Q: The target is Prp, a ribosomal processing cysteine protease from Bacillales: MVTVTVKRNERNGIEEITISGHAHAGKHGSDIVCAAVSAVSLGTINSADLLLGSNPNVQFAEREGGYIHWKVGDCPDPLISEKQQLLAESLVISLFMIAETNGKYVSIQDPKWQGGV

The starting minibinder is: SRAANAEFLAEFEERLDAAEPGEYEDLVYELADVLLAIEEANDGMEERFAPYRPVAERLMAILAASPDASDQTLFFELNFVYNRLEREIRRAQ

Predicted structure:
Amino acid sequence: MVTVTVKRNERNGIEEITISGHAHAGKHGSDIVCAAVSAVSLGTINSADLLLGSNPNVQFAEREGGYIHWKVGDCPDPLISEKQQLLAESLVISLFMIAETNGKYVSIQDPKWQGGV
Amino acid sequence: SRAANAEFLAEFEERLDAAEPGEYEDLVYELADVLLAIEEANDGMEERFAPYRPVAERLMAILAASPDASDQTLFFELNFVYNRLEREIRRAQ
Repeated sequence: MVTVTVKRNERNGIEEITISGHAHAGKHGSDIVCAAVSAVSLGTINSADLLLGSNPNVQFAEREGGYIHWKVGDCPDPLISEKQQLLAESLVISLFMIAETNGKYVSIQDPKWQGGV
Repeated sequence: SRAANAEFLAEFEERLDAAEPGEYEDLVYELADVLLAIEEANDGMEERFAPYRPVAERLMAILAASPDASDQTLFFELNFVYNRLEREIRRAQ
């Protein structure tokens, strides 16, 4: 089970995204889903670094998979911050799309989710 | 030290030569931990990374060519760590 946790501030902006879980601890079907989650997550975080100068923390604390922690919106420039929010919302939407057809393998915990606002 | 690095790399390459699909996970995370530690120390990163670059590129090539989805996950993870360290090295120069 891949677990995605989205922490939002009081203005509903994404503050942090945490992605953790087993890469292939379970059934073979989960291996494909873990690869898809890793591709969109690491691809988006890499884009934030290259385009906006973000440098997210990545930890590989578990043998079964990565632990990705992205602290979003740490730039005082409002134009950069807005672009960081766009990338983060895009990642959350992509993860919801993967979870929609793979709910056995992906759990998204975004209690303040408002359907793309 | 260079002598400790050489012993680590020789053992790592021996393990890599012997590994089959589905046996790369430990190798990937061991190498990724080394690369992350080099980045975190932020001291002589190019010199410390140089001995590991060839084996990291070799392992990434093996993972990228694998039809196994778990090896593709490992590729994305190692590739992310590798490329970020390369970028930090360039930024420090």

How does it sit?

A: All structures and outcomes here are computed predictions, not assay results. The binder's fourth helix lies along the target, with Phe76 and Phe80 packing at the centre and Arg87 and Arg91 forming salt bridges with target Asp49.

Q: What happens with tryptophan in place of the binder's Glu25 and asparagine in place of Glu77?

A: Glu25, in helix two, grazes target His24 and Arg63; Glu77 rests against target Phe60. Predicted binding is reduced. No reliable pose emerges, and neither substitution can be singled out.

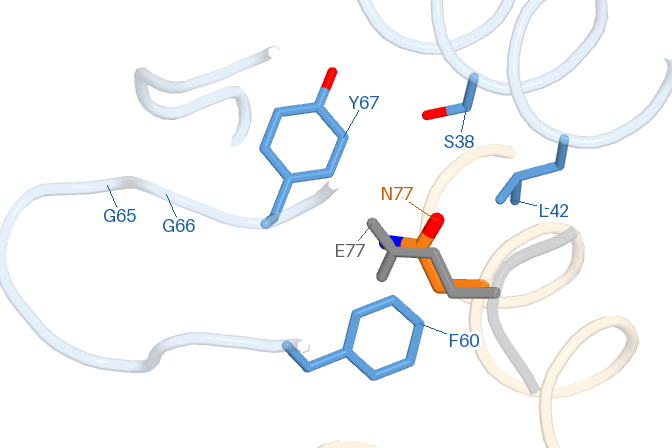
Asparagine (orange) in place of Glu77 (gray), with target residues including Leu42 and Phe60 in blue. Only one of the repeated predictions is pictured each time, with dashes for its possible hydrogen bonds; the discussion ignores those that don't recur across predictions.

Q: And glutamate in place of Val55?

A: Val55, in helix three, makes no lasting target contact. The variant is less likely to bind, by the model, and its placement is uncertain. Charge here may disturb the binder's own packing.

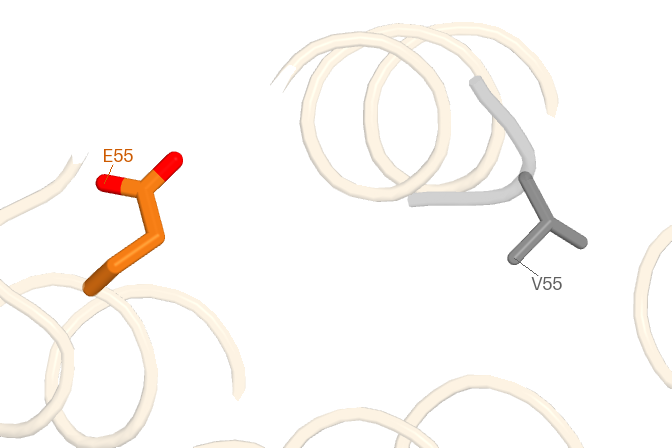
Glutamate in place of Val55, overlaid on the earlier pose, with no target residue nearby.

Q: Proline in place of Ala69, with glutamine in place of Glu88?

A: Ala69 contacts target Asp31 and Ile32, while Glu88 brushes target Asn55. This variant is predicted to bind more tightly and becomes the parent sequence. Pro69 keeps both contacts and Gln88 hydrogen-bonds to Asn55, although binder Arg84 loses its bond to target Pro56. Proline may stiffen the start of helix four, but either substitution could be responsible.

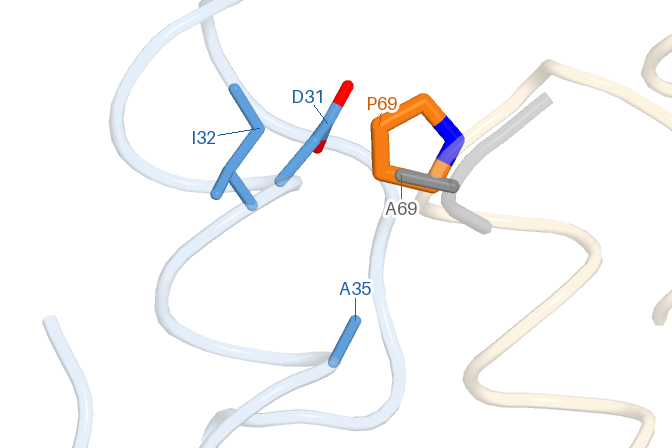
Proline in place of Ala69, beside target Asp31, Ile32 and Ala35.

Q: What about arginine in place of Glu25, lysine in place of Glu40, leucine in place of Phe49 and tyrosine in place of Phe76?

A: Glu25 skims target His24, Phe76 lies against target Ser38 and Ala39, and the others lack steady contacts. Predicted binding is improved, and all four join the parent sequence. Arg25 bonds to target Arg63's backbone and meets Glu64, while Tyr76 keeps the ring's contacts. Binder Pro69 gains target His28, and Arg84 regains its bond. The credit cannot be divided.

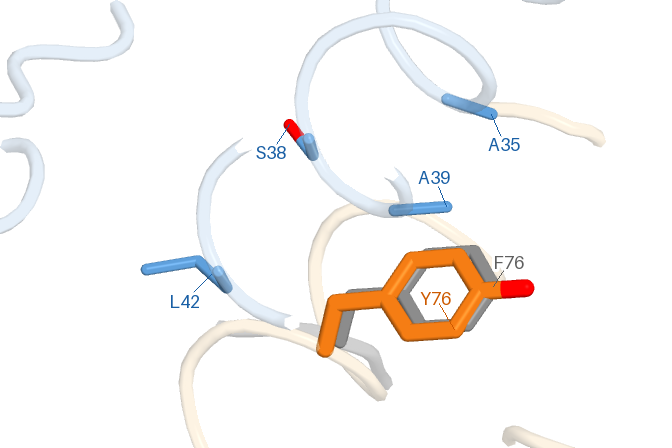
Tyrosine in place of Phe76, near target Ser38 and Ala39.

Q: Aspartate in place of Glu77?

A: Glu77 leans on target Phe60. The variant is predicted to bind far more weakly, with no dependable pose. The charge is the same, so glutamate's extra reach probably matters.

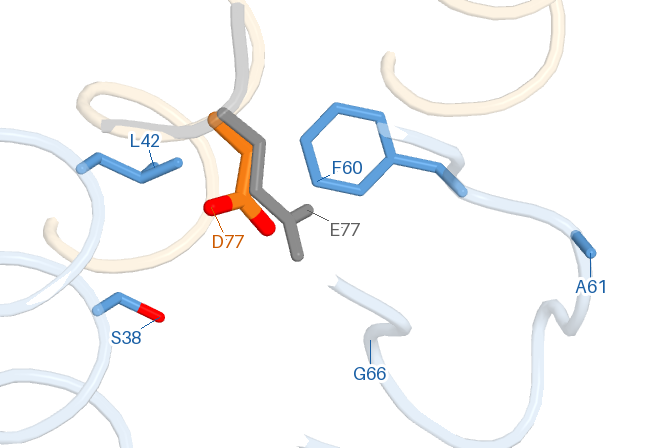
Aspartate in place of Glu77, near target Leu42 and Phe60.

Q: Isoleucine in place of Leu9, plus arginine in place of Tyr76?

A: Leu9 is outside the interface; Tyr76 covers target Ser38 and Ala39. Predicted binding is sharply reduced. Arg76 keeps only Ala39, and binder Pro69 and Glu77 each lose packing. A flexible, charged chain may cover these small residues less well than a ring.

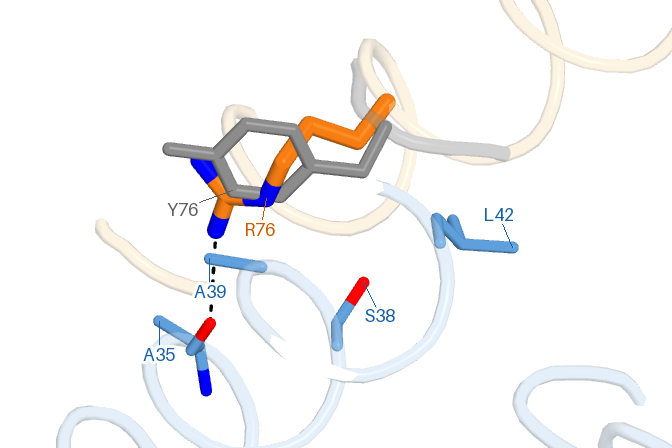
Arginine in place of Tyr76, beside target Ser38 and Ala39.

Q: How about glutamate in place of Asp26, methionine in place of Ser70, tryptophan in place of Gln72 and alanine in place of Arg87?

A: The first three graze target Arg63, Asp31 and Ala35, respectively. Arg87 hydrogen-bonds to target Asn46, pairs with Asp49 and lies against Leu50. The set is expected to reduce affinity greatly. Glu26 gains a salt bridge and Met70 and Trp72 gain packing, but Ala87 hardly reaches the target, a loss that probably outweighs them.

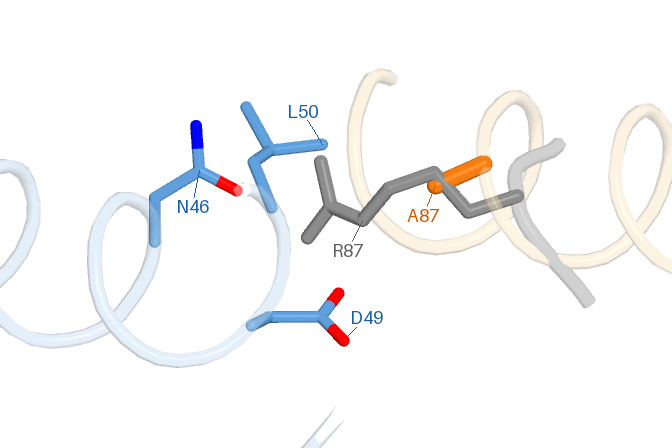
Alanine in place of Arg87, with target Asn46, Asp49 and Leu50.

Q: Valine in place of Phe12, methionine in place of Ala32, proline in place of Val34 and asparagine in place of Arg84?

A: Only Arg84 has a steady contact, with target Pro56's backbone. The variant is predicted to bind more weakly. Asn84 loses that hydrogen bond, and Met32 merely brushes target Phe60. Proline may also distort helix two.

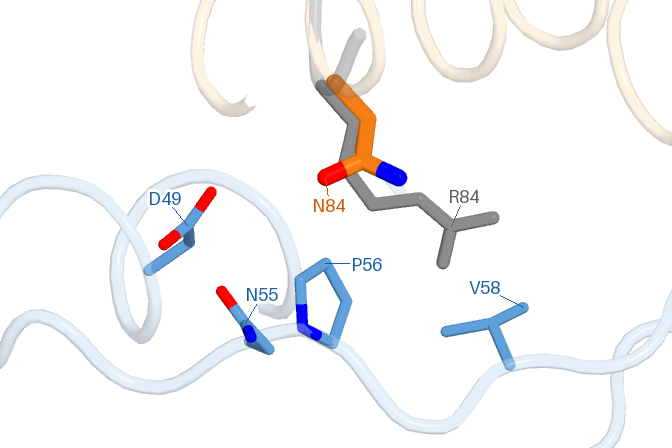
Asparagine in place of Arg84, near target Asp49 and Pro56.

Q: Tyrosine in place of Pro69 and alanine in place of Gln88?

A: Pro69 nestles against target His28, Asp31 and Ile32; Gln88 now only skims target Asn55. Predicted binding is reduced. Tyr69 trades His28 for target Ala35, and Ala88 makes no steady contact. Either loss could matter.

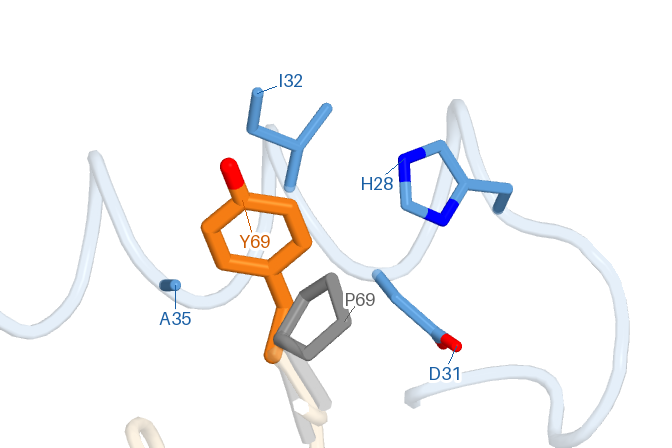
Tyrosine in place of Pro69, among target His28, Asp31, Ile32 and Ala35.

Q: What of glutamate in place of Arg25, methionine in place of Ala32, phenylalanine in place of Tyr76 and glutamate in place of Gln88?

A: On the target, Arg25 engages Arg63 and Glu64, Tyr76 covers Ser38 and Ala39, and Gln88 grazes Asn55; Ala32 has no partner. Predicted binding is essentially unchanged, so the parent sequence stays. Glu25 disengages, but Met32 reaches target Phe60, Glu88 bonds to Asn55, and Phe76 packs as tyrosine does. Gains and losses may cancel.

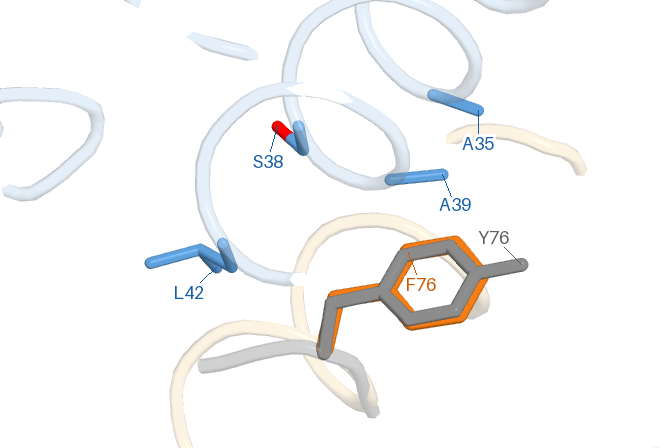
Phenylalanine in place of Tyr76, by target Ser38 and Ala39.

Q: Lysine in place of Ala32, with serine in place of Arg84?

A: Ala32 lacks a steady contact, whereas Arg84 bonds to target Pro56. By the model, this variant is much less likely to bind. Lys32 finds no partner, and Ser84 only brushes target Asn55, probably being too short for the backbone bond.

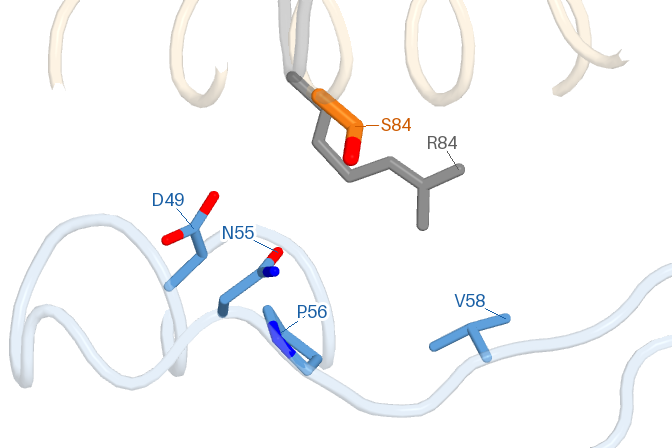
Serine in place of Arg84, near target Asn55 and Pro56.

Q: Glycine in place of Arg87?

A: Arg87 holds target Asn46, Asp49 and Leu50. Predicted binding is greatly reduced, and the pose is unresolved. Glycine removes the side chain behind those contacts and may loosen the helix.

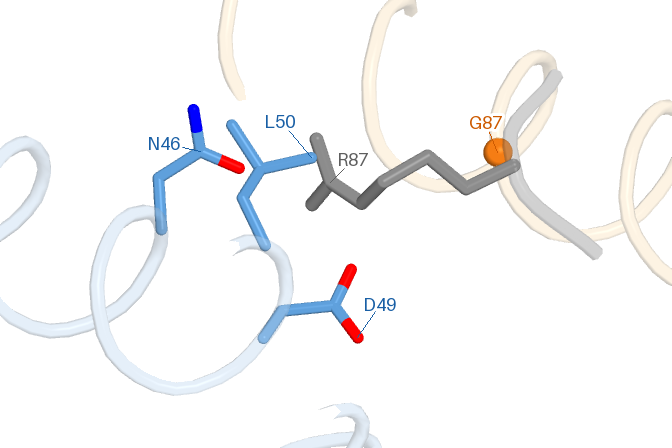
Glycine in place of Arg87, opposite target Asn46, Asp49 and Leu50.

Q: Arginine in place of Tyr76, alongside methionine in place of Glu77?

A: Tyr76 meets target Ser38 and Ala39, and Glu77 meets target Phe60. The pair is expected to reduce affinity. Arg76 bonds to target Ala35's backbone but loses Ser38, while Met77 only grazes target Leu42 and Phe60. The new bond apparently cannot repay the lost packing.

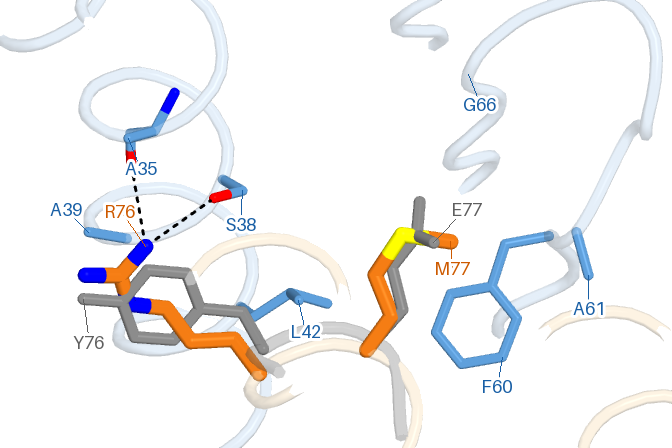
Arginine in place of Tyr76 and methionine in place of Glu77, near target Ala35, Ala39 and Phe60.

Q: Glutamate in place of Arg25, asparagine in place of Gly44, alanine in place of Pro69 and arginine in place of Tyr76?

A: Gly44 is in a loop outside the interface. On the target, Arg25 touches Arg63 and Glu64; Pro69 touches His28, Asp31 and Ile32; Tyr76 touches Ser38 and Ala39. The variant is predicted to bind much more weakly. Glu25 lets go, Ala69 keeps only Asp31, Arg76 shifts from Ser38 to target Ala35, and binder Thr73 loses its bond to Ala35. These losses probably accumulate.

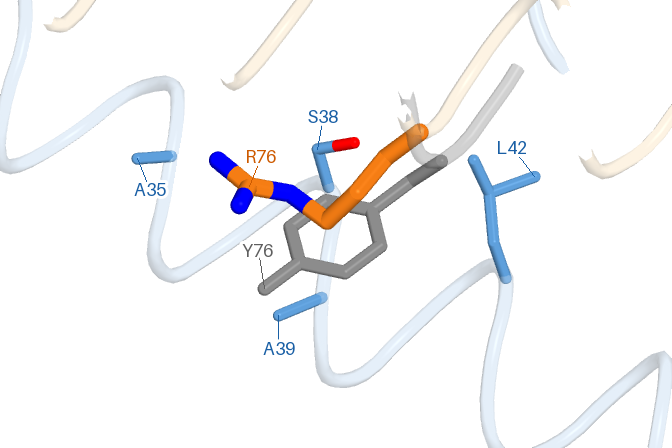
Arginine in place of Tyr76, with target Ala35, Ser38 and Ala39.

Q: Valine in place of Phe80?

A: Phe80 sits among target Leu42, Ile45, Asn46 and Val58. Predicted binding is steeply reduced, with no trustworthy pose. Valine is probably too small for this largely hydrophobic patch.

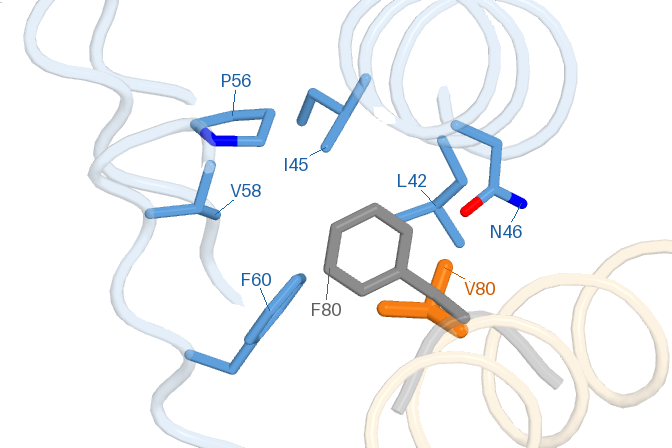
Valine in place of Phe80, amid target Leu42, Ile45, Asn46 and Val58.

Q: Glutamate in place of Arg25 and phenylalanine in place of Arg87?

A: Arg25 engages target Arg63 and Glu64; Arg87 engages target Asn46, Asp49 and Leu50. The variant is far less likely to bind, by the model, and cannot be placed reliably. Phenylalanine offers bulk without a salt bridge, which may explain part of the loss.

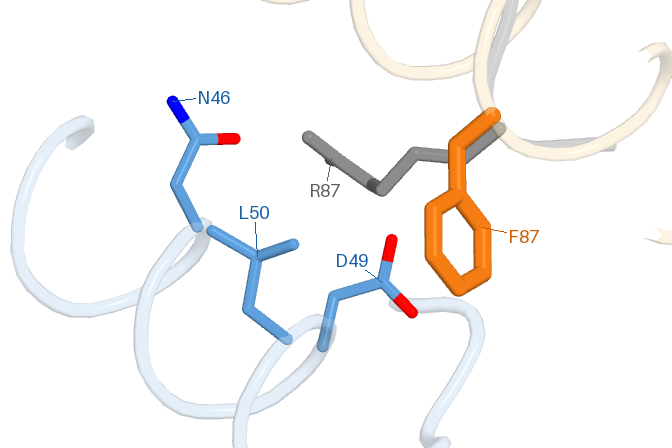
Phenylalanine in place of Arg87, overlaid on the earlier pose beside target Asn46, Asp49 and Leu50.

Q: Arginine in place of Ala32?

A: Ala32, in helix two, has no steady partner. The substitution is expected to enhance affinity greatly and enters the parent sequence. Arg32 hydrogen-bonds to the backbone of target Ala61 and Glu64. Binder Tyr29 gains packing against target Glu64 and Gly65, and binder Asp33 bonds to target Arg63's backbone, though Pro69 and Glu77 lose some packing. Arginine's long reach and multiple hydrogen-bond donors seem to fasten helix two to this loop.

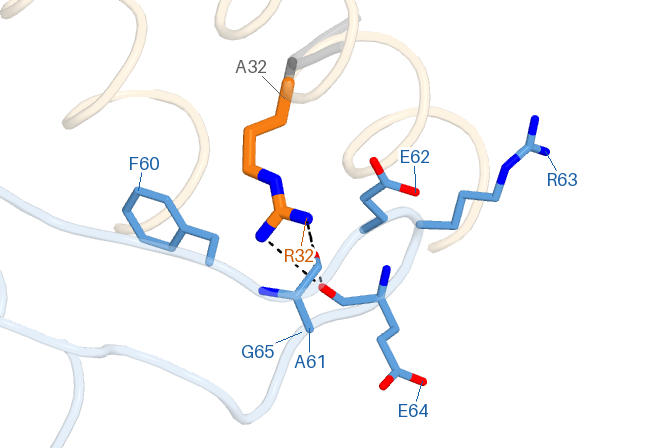
Arginine in place of Ala32, along the target's Phe60 to Gly65 stretch.

Q: Lysine in place of Tyr29, with tyrosine in place of Glu77?

A: Tyr29 lies along target Arg63, Glu64 and Gly65; Glu77 now skims target Ser38, Leu42, Gly65 and Gly66. Predicted binding is reduced. Tyr77 packs against target Ser38, Leu42, Phe60 and Ile68, but Lys29 moves to target Glu62, and binder Arg32 and Asp33 lose their bonds to the loop. That grip may matter more than the added packing.

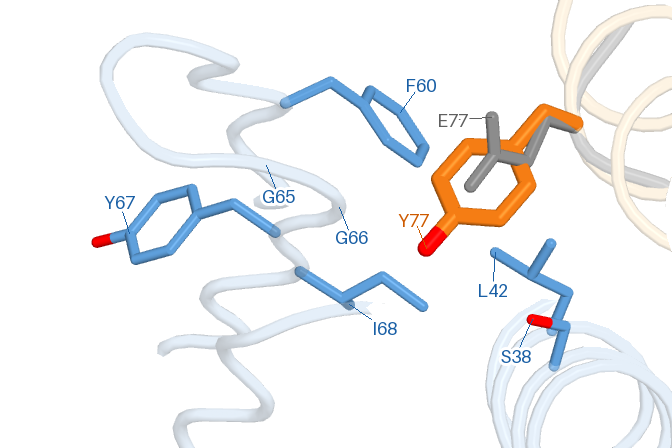
Tyrosine in place of Glu77, near target Ser38, Leu42, Phe60 and Ile68.

Q: Arginine in place of Glu7?

A: Glu7, in helix one, is outside the interface. Predicted binding is about the same, and the parent sequence stays. Arg7 also finds no partner, which probably explains this, although binder Pro69 regains target His28.

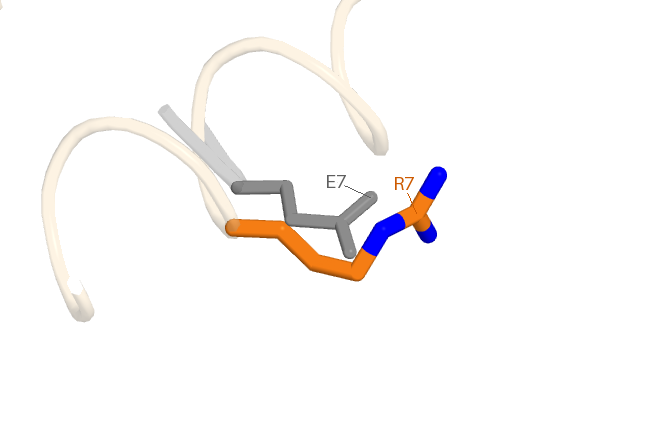
Arginine in place of Glu7, with no target residue nearby.

Q: Which design is best overall?

A: The one carrying Arg25, Arg32, Lys40, Leu49, Pro69, Tyr76 and Gln88, predicted to bind far more tightly than the start: SRAANAEFLAEFEERLDAAEPGEYRDLVYELRDVLLAIEKANDGMEERLAPYRPVAERLMAILAASPDPSDQTLFYELNFVYNRLERQIRRAQ

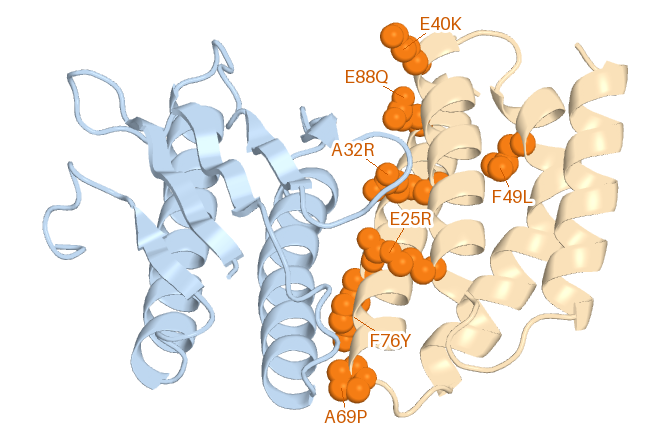
The final complex, with the target pale blue, the binder pale orange and substituted side chains as orange spheres.

Q: What does this target want from a binder?

A: On helix four, the predictions favor a large hydrophobic ring at 80 against target Leu42 and Ile45, tyrosine or phenylalanine at 76 over target Ser38 and Ala39, and arginines at 84 and 87 for target Pro56's backbone and Asp49. Glutamate suits 77, and proline appears to suit 69. On helix two, they favor arginine at 32, supported by Tyr29 and Asp33, gripping the target loop from Ala61 to Gly65. They disfavor shortening 77, 80 or 87 and putting glutamate at 55. Less certainly, since these come with other substitutions, they also disfavor arginine at 76, lysine at 29 and short side chains at 84.